The binder covers a mostly hydrophobic patch of beta sheet on a cyclase from the PVC group of bacteria, including the last strand of the target chain and the proline-rich loop leading into it. The binder is a 126-residue nanobody (VHH), numbered sequentially along its chain rather than by an antibody scheme.

Target sequence: MPHLLVHHKVKDFPTWKAGYDDHKHARDAAGLKELHLLQGAEDPNDVVLLFAAEDLGKMREFLGSDDLKDTMARLGVVPPPLLVELA

Starting nanobody: QVQLVESGGGLVQAGDSLRLSCAASGRTSSILLMAWFRQAPGKEREFVAAIIAIIDFTYYADSVRGRFTISKDNAKNTVNLRMNSLKSEDTAIYYCAAVTEYGTVSVPDVSSYDYWGQGTQVTVSS

The predicted pose of the binder on its target:
């Protein structure tokens, strides 16, 4: 099963988390299942996510989508993210 | 700005264990992920194992899963590969590699890695 690991900083974790939760439908459509959501021990705005990726094509379309780009900007994600594809 | 040096290679017999080390120096705080690759004579360089610097998440090629263990020692800025139950097909030059730039990384893809060591030879005799 392929996986996706994401690392990025956010401006304010509670604000980001609320919007992240509201965006679950887009991740579901992309075949991404959250396995872990972690915060940095020294910086709670340092976010690490691990997903199972059921469909690499859908995942890559989602990762390149305007919806995700706009959502990350609105939720205060500090660019650029680290996106690690695990086969 | 990052240098990687592998050590611990050698000649062993099938069934033996061996431990490789990769020492990182320079701007080691920029390292996001480290991996081991290997290249057998006449073959392309292939992925072996990786470890994500931020968390202790490890990932293995199917051919080594259950036999090899990747780990890191943050105090020494080293990444280790413990290789158990070695087989003749494990004979290769083993390379350490690192990712230091944000963006998209495909772990098995050599083009994702910014820095490489010079390699250490592992030879497994039957």
């Amino acid at each position: 099963m392929p996986h996706l690991l994401v690392h990025h900083k956010v401006k304010d974790f509670p604000t980001w988390k609320a919007g992240y939760d509201d965006h679950k439908h887009a991740r579901d459509a992309a075949g991404l299942k959250e396995l872990h959501l972690l915060q940095g021990a020294e910086d709670p705005n340092d976010v690490v996510l691990l997903f199972a990726a059921e469909d690499l094509g859908k995942m890559r379309e989602f990762l390149g989508s305007d919806d995700l780009k706009d959502t990350m900007a609105r939720l205060g994600v500090v660019p650029p993210p680290l996106l690690v594809e695990l086969a | 700005q990052v240098q990687l040096v592998e050590s611990g290679g050698g000649l062993v017999q099938a069934g033996d264990s061996l431990r490789l080390s990769c020492a990182a120096s320079g701007r080691t705080s920029s390292i996001l992920l480290m991996a081991w690759f290997r290249q057998a004579p006449g073959k392309e360089r292939e992925f072996v194992a990786a470890i994500i610097a931020i968390i202790d998440f490890t990932y293995y090629a199917d051919s080594v899963r259950g036999r090899f263990t990747i780990s890191k020692d943050n105090a020494k800025n080293t990444v280790n590969l413990r290789m158990n139950s070695l087989k003749s097909e494990d004979t290769a030059i083993y390379y350490c590699a690192a990712v230091t730039e944000y963006g998209t990384v495909s772990v098995p893809d050599v083009s994702s890695y910014d820095y490489w060591g010079q390699g250490t030879q592992v030879t497994v005799s039957s």

At the start, the nanobody's CDR3 runs alongside that last strand, making backbone hydrogen bonds to the target's Pro81, Leu83 and Glu85. CDR2 lies over the target's Leu5, His7, Val48, Leu50 and Leu86, while CDR1 reaches its Leu82. All structures and binding effects here are computed estimates, and only experiments could confirm them.

Each mutant is built on and compared with the template, the best design so far. Substitutions are always in the binder.

## Mutant 1: L33I/I52E/Y59L

The L33I/I52E/Y59L variant is predicted to bind less tightly than the template. It has no reliable modelled pose. I52E puts a charge where isoleucine meets the target's Leu5, and Y59L removes a ring that rests on the target's Leu86 and Ala87. Either could be costly, and neither is separated from L33I, near the target's Val84.

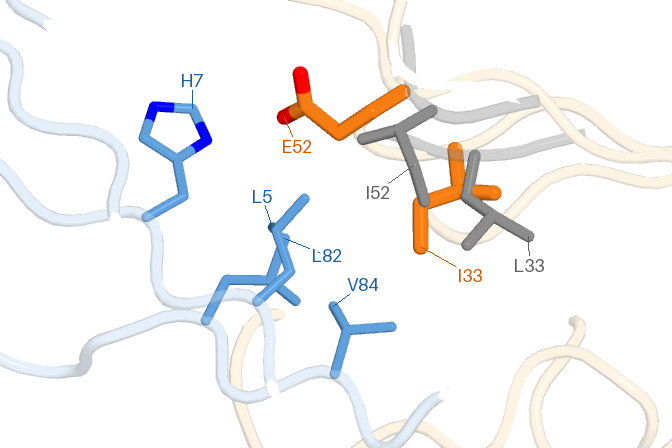
I52E and L33I beside the target's Leu5, His7, Leu82 and Val84, with old side chains gray, new ones orange and target residues blue. These views use one predicted model apiece and draw its polar contacts as dashes; the description keeps to bonds found in a majority of the models.

## Mutant 2: G103T/S106R

Swap in G103T/S106R and the nanobody ends up a stronger predicted binder. In CDR3, Ser106 only grazes the target's Glu85, whereas Arg106 lies against it and forms a salt bridge, despite the like charge of the target's Arg60 nearby. The binder's Thr103 keeps glycine's backbone hydrogen bond to target Leu83 but loses the one to Pro81. The salt bridge is a plausible source of the gain, though neither substitution is tested alone. Both enter the template.

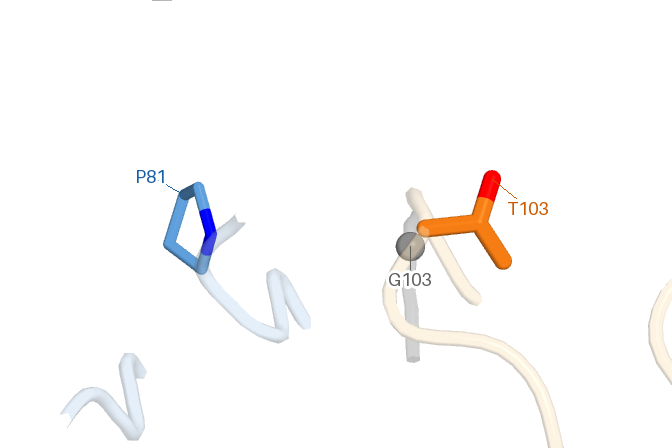
G103T beside the target's Pro81.

## Mutant 3: I54Y

Checked in silico, I54Y looks like a large downgrade. The binder's Ile54, in CDR2, nestles against the target's His7 and Val48, and with tyrosine the complex cannot be modelled with confidence. The long aromatic side chain is probably too bulky for this spot.

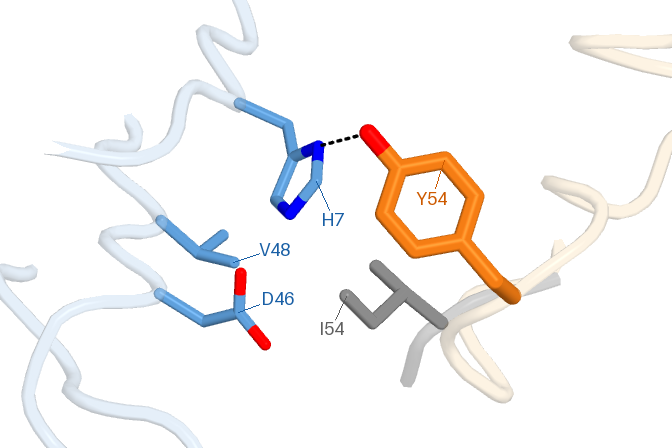
I54Y with the target's His7, Asp46 and Val48.

## Mutant 4: I54V/F57G/Y102F

The model says I54V/F57G/Y102F greatly weakens the interface. No dependable pose emerges. Each substitution trims a contacting side chain: Ile54 loses a carbon by the target's His7 and Val48, Phe57 loses its whole ring over the target's Leu5, Leu50 and Leu86, and Tyr102 loses its hydroxyl. Their shares of the loss are unknown.

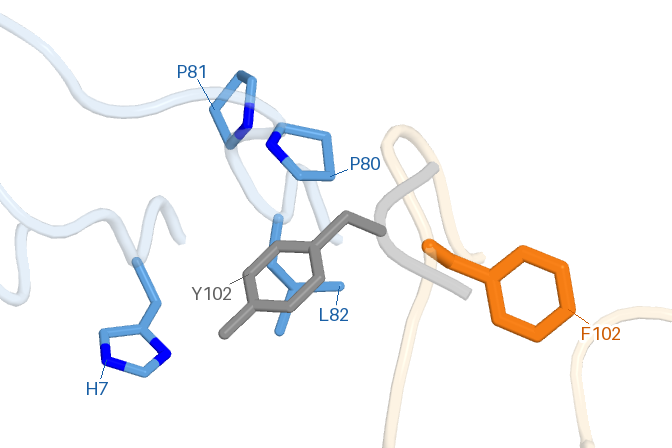
Y102F with the target's His7, Pro80, Pro81 and Leu82.

## Mutant 5: Y102A/R106W/V107I

Binding-wise, the Y102A/R106W/V107I variant is predicted to be severely impaired. Its placement on the target is uncertain. Alanine cannot fill the space the binder's Tyr102 occupies among the target's His7, Pro80, Pro81 and Leu82, and tryptophan cannot form a salt bridge with target Glu85. Both look more disruptive than V107I, which adds one carbon beside target Leu86.

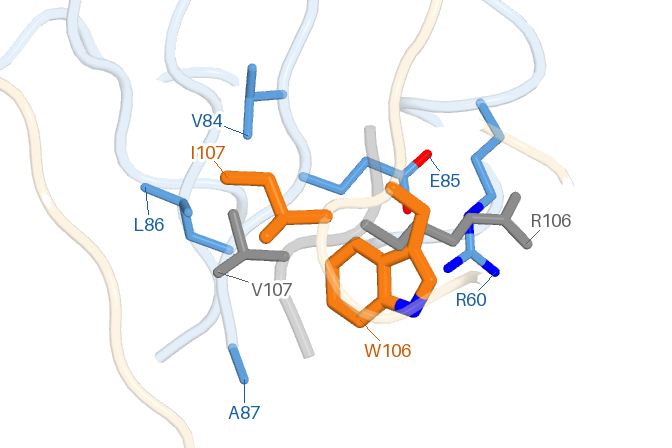
R106W and V107I with the target's Arg60, Val84, Glu85, Leu86 and Ala87.

## Mutant 6: R106Y

The complex with the R106Y variant is predicted to be far less tight than with the template. No trustworthy pose is found. This substitution alone removes the charge that pairs with the target's Glu85, suggesting that the position suits a flexible, positive side chain much better than an aromatic one.

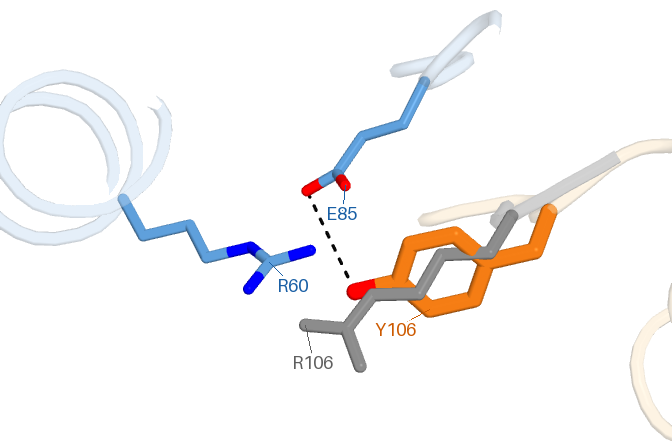
R106Y with the target's Arg60 and Glu85.

## Mutant 7: L33I/D114R

With L33I/D114R swapped in, the nanobody is expected to bind much like the template. The binder's Ile33 meets the target's Val84 just as leucine does, and position 114 makes no lasting target contact with either charge. Elsewhere, the binder's Phe57 loses touch with target Leu50, and its Val105 with target Val84, at no evident net cost. The template stays as it is.

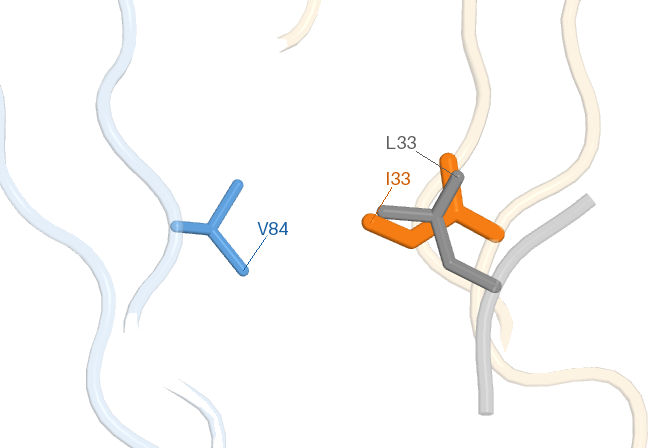
L33I beside the target's Val84.

## Mutant 8: F57L/V107I/Y113F

In silico, F57L/V107I/Y113F looks like a wash. The binder's Leu57 only brushes the target's Leu5, Leu50 and Leu86, which phenylalanine covers. Its Ile107 keeps the backbone hydrogen bond to target Glu85 and the contact with Leu86, and also reaches Val84. Position 113 stays off the interface. The changes may offset one another or each matter little, and none is kept.

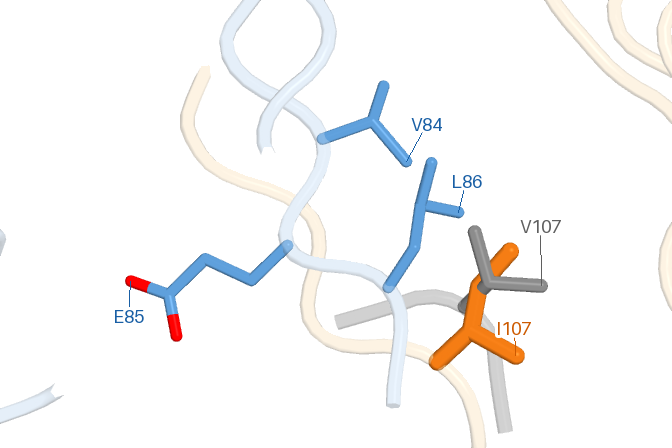
V107I with the target's Val84, Glu85 and Leu86.

## Mutant 9: Y59I

According to the model, Y59I weakens the interface. The binder's Tyr59, in CDR2, leans on the target's Leu86 and hydrogen-bonds to the backbone of Ala87, while the mutant has no well-defined pose. Isoleucine, like the leucine in mutant 1, lacks both the reach and the hydroxyl, which may explain the loss.

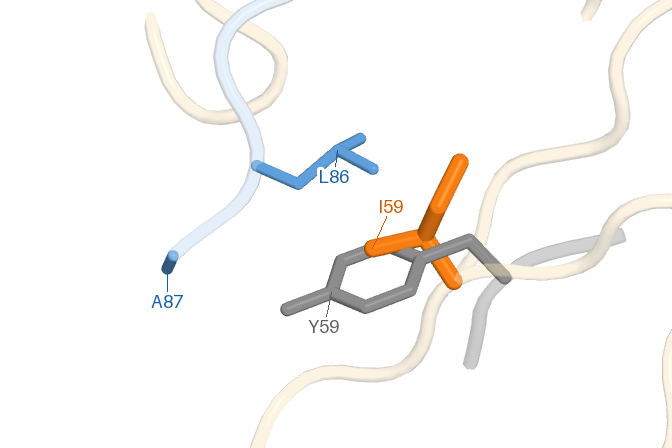
Y59I with the target's Leu86 and Ala87.

## Mutant 10: L32Y/L33V/Y102I

For L32Y/L33V/Y102I, computed binding is badly impaired. The model cannot place the nanobody reliably. In CDR1, a larger residue replaces the leucine against target Leu82 and a smaller one the leucine against Val84, while CDR3 loses its ring beside the target's prolines. Every mutant replacing the binder's Tyr102 has fared much worse, but always with other substitutions present.

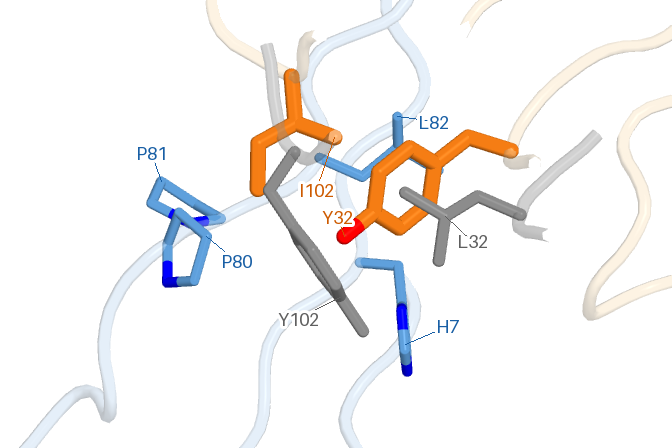
Y102I and L32Y with the target's His7, Pro80, Pro81 and Leu82.

## Mutant 11: L33I/M34V/F57L

The L33I/M34V/F57L variant is predicted to form a tighter complex than the template does. The binder's Ile33 still meets target Val84, position 34 has no steady contact before or after, and Leu57 only skims target Leu5 and Leu86, giving up phenylalanine's fuller coverage. These contacts do not explain the gain. A new hydrogen bond from the binder's Tyr102 to the target's His7 hints that the loops settle differently. M34V is the only substitution not seen earlier, but it is not isolated. All three are carried forward.

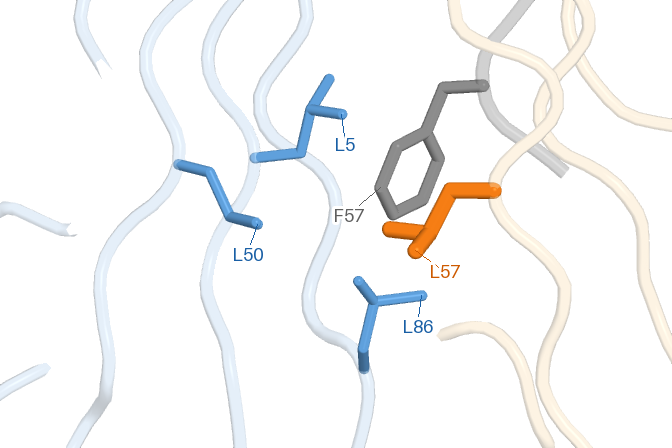
F57L with the target's Leu5, Leu50 and Leu86.

## Mutant 12: I54L

Swap in I54L and the result is a weaker predicted binder. Leucine touches the same target residues as isoleucine, His7 and Val48, so the contacts offer no explanation. Together with I54Y, this suggests a site sensitive to shape, where isoleucine's branching close to the backbone may fit best.

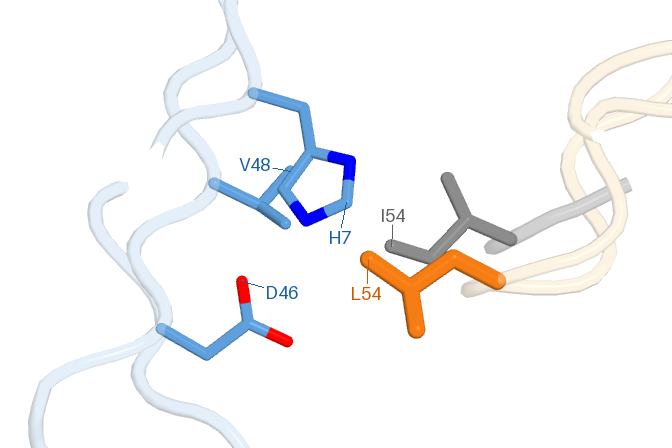
I54L with the target's His7, Asp46 and Val48.

## Mutant 13: P108R

Checked in silico, P108R looks like a major upgrade. The binder's Pro108, in CDR3, has no steady target contact, but arginine lies along the target's Ala87 and hydrogen-bonds to its backbone. The binder's Ile52 also gains contact with target Leu86. Ala87 ends the modelled chain, so a positive side chain may benefit from its terminal carboxylate as well. P108R joins the template.

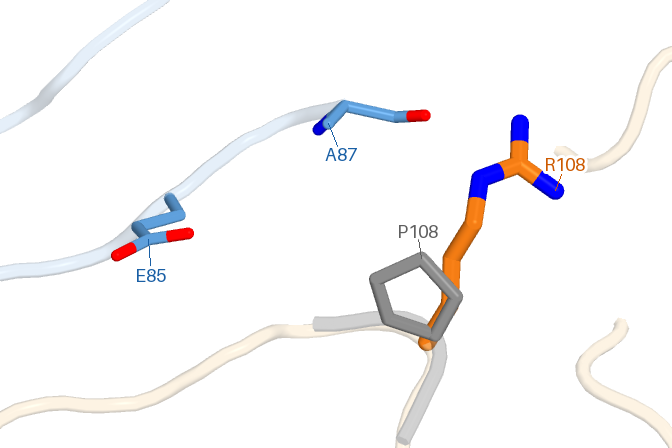
P108R with the target's Glu85 and Ala87.

## Mutant 14: I55V/L57F/R108S

The model predicts that I55V/L57F/R108S sharply weakens the interface. The binder's Ser108 loses arginine's hydrogen bond and hardly reaches target Ala87, while its Val55 keeps target Val48 but loses Leu5. Contacts from binder Ile52 to target Leu86 and binder Arg106 to target Arg60 also disappear. The restored Phe57 covers the target's Leu5, Leu50 and Leu86 again, without making up the difference. Given mutant 13, losing Arg108 probably contributes.

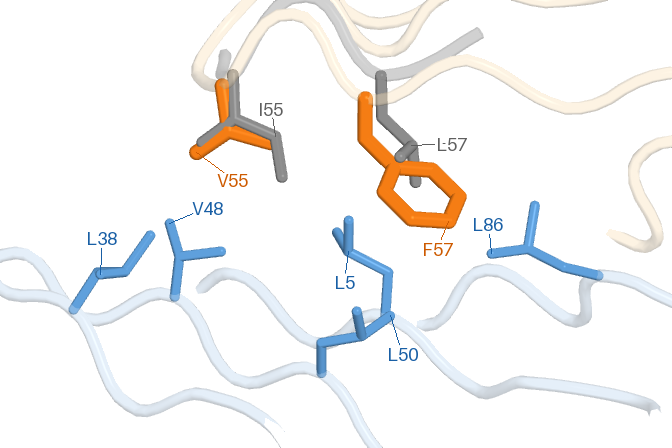
L57F and I55V with the target's Leu5, Leu38, Val48, Leu50 and Leu86.

## Mutant 15: I33N/V107I

Binding-wise, the I33N/V107I variant is expected to be greatly impaired. It yields no convincing pose. Asparagine puts a polar amide where the binder's Ile33 meets the target's Val84. Since V107I is tolerated beside target Leu86 in mutant 8, I33N is the likelier cause, although the background differs.

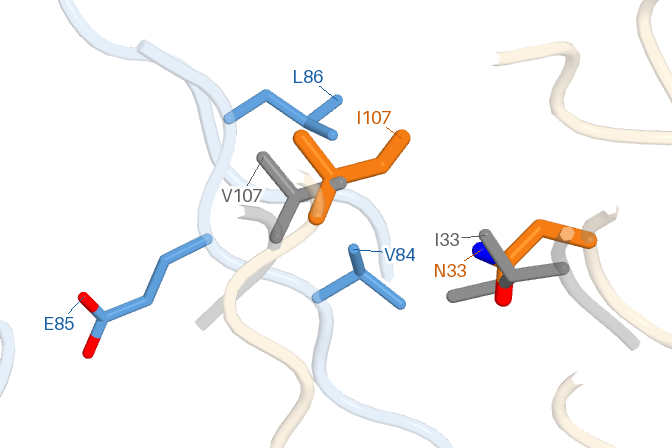
V107I and I33N with the target's Val84, Glu85 and Leu86.

## Mutant 16: I52M

The target is predicted to bind the I52M variant less tightly than it binds the template. Methionine keeps the contact with target Leu5 but loses Leu86, and the binder's Ile55 slips off Leu5. A flexible, unbranched chain seems to support this CDR2 cluster less well than isoleucine.

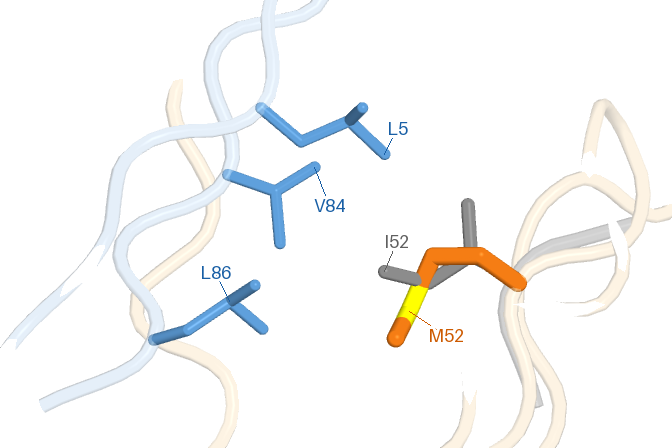
I52M with the target's Leu5, Val84 and Leu86.

## Mutant 17: I33D

With I33D swapped in, the nanobody becomes a far weaker predicted binder. The model settles on no reliable pose. Aspartate would bring a carboxylate against the target's Val84, probably shedding water without finding a polar partner.

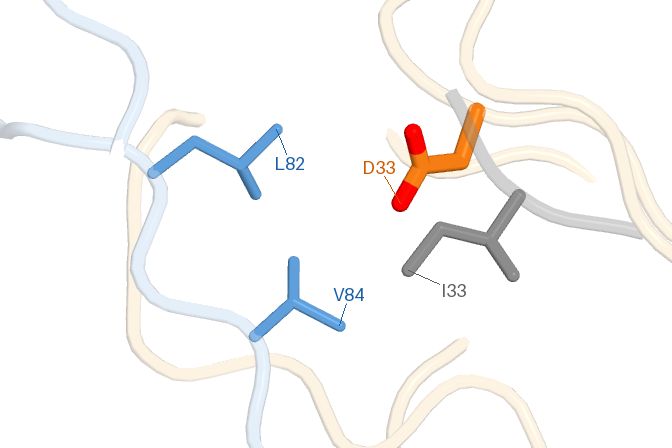
I33D with the target's Leu82 and Val84.

## Mutant 18: I33R

In silico, I33R looks like a steep downgrade. Again the pose is uncertain, so the opposite charge is no substitute for isoleucine's contact with target Val84. Taken with asparagine and aspartate, this points to a need for a nonpolar side chain at binder position 33.

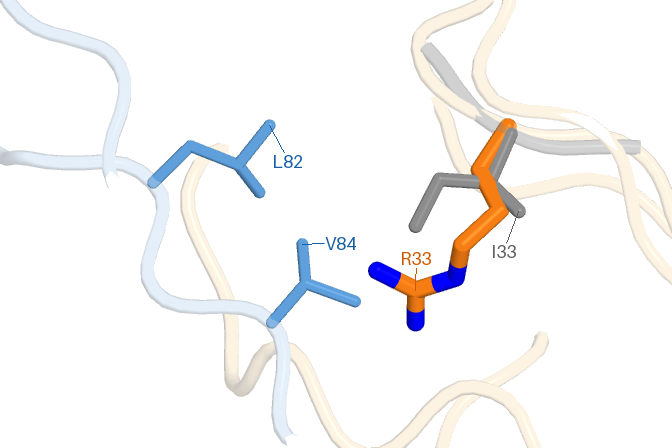
I33R, laid onto the template's pose, with the target's Leu82 and Val84.

## Mutant 19: R108E

The model says R108E weakens the interface. Glutamate only grazes the target's Ala87 and loses arginine's hydrogen bond to its backbone. It cannot donate to a backbone oxygen and may be repelled by the chain's terminal carboxylate. The template keeps Arg108.

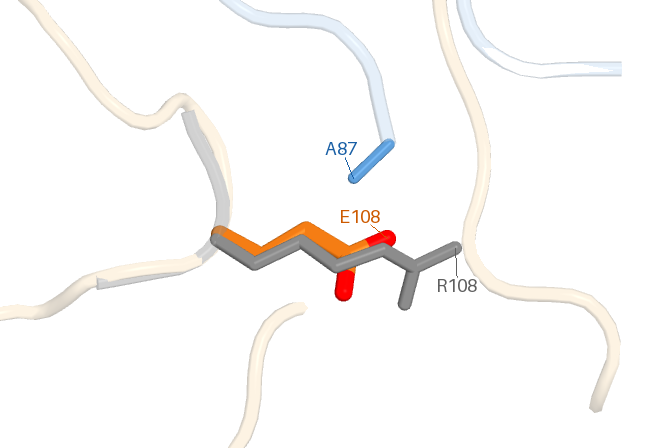
R108E beside the target's Ala87.

## The resulting design

The best design overall is mutant 13, carrying L33I/M34V/F57L/G103T/S106R/P108R. It is predicted to bind far better than the starting nanobody, and its interface is modelled with confidence.

Final nanobody: QVQLVESGGGLVQAGDSLRLSCAASGRTSSILIVAWFRQAPGKEREFVAAIIAIIDLTYYADSVRGRFTISKDNAKNTVNLRMNSLKSEDTAIYYCAAVTEYTTVRVRDVSSYDYWGQGTQVTVSS

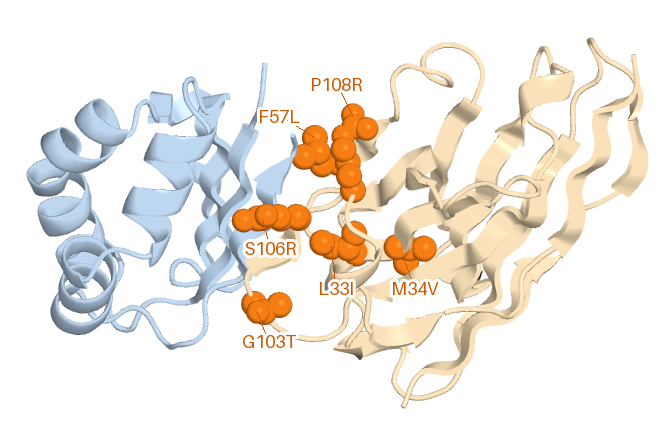
The whole final complex, with the target pale blue, the binder pale orange and side chains that differ from the start as orange spheres.

## What this target wants

The predictions favor a CDR3 that pairs with the target's last strand, with the backbone of binder Thr103, Val105 and Val107 bonding to target Leu83 and Glu85. They favor arginine at binder position 106, for a salt bridge with target Glu85, and at 108, for a hydrogen bond to target Ala87. The latter gain could depend on the target chain really ending there.

Around that strand, the predictions favor well-fitted aliphatic side chains: Leu32 against target Leu82, isoleucine or leucine at 33 against Val84, and isoleucines at 52, 54 and 55 over the target's Leu5, His7, Val48 and Leu86. The binder's Tyr59 is worth keeping beside target Leu86. So, probably, is its Tyr102, between the target's His7 and prolines, though the evidence there, as for positions 32 and 55, comes only from combined substitutions. Binder position 57 accepts leucine or phenylalanine, and 113 and 114 appear to matter little.

The predictions argue against polar or charged residues at binder position 33, methionine at 52, leucine or tyrosine at 54, aliphatic replacements at 59, aromatics at 106 and a negative charge at 108. Hydrophobicity alone does not seem to be enough on this sheet, since even an isomer can lower predicted binding.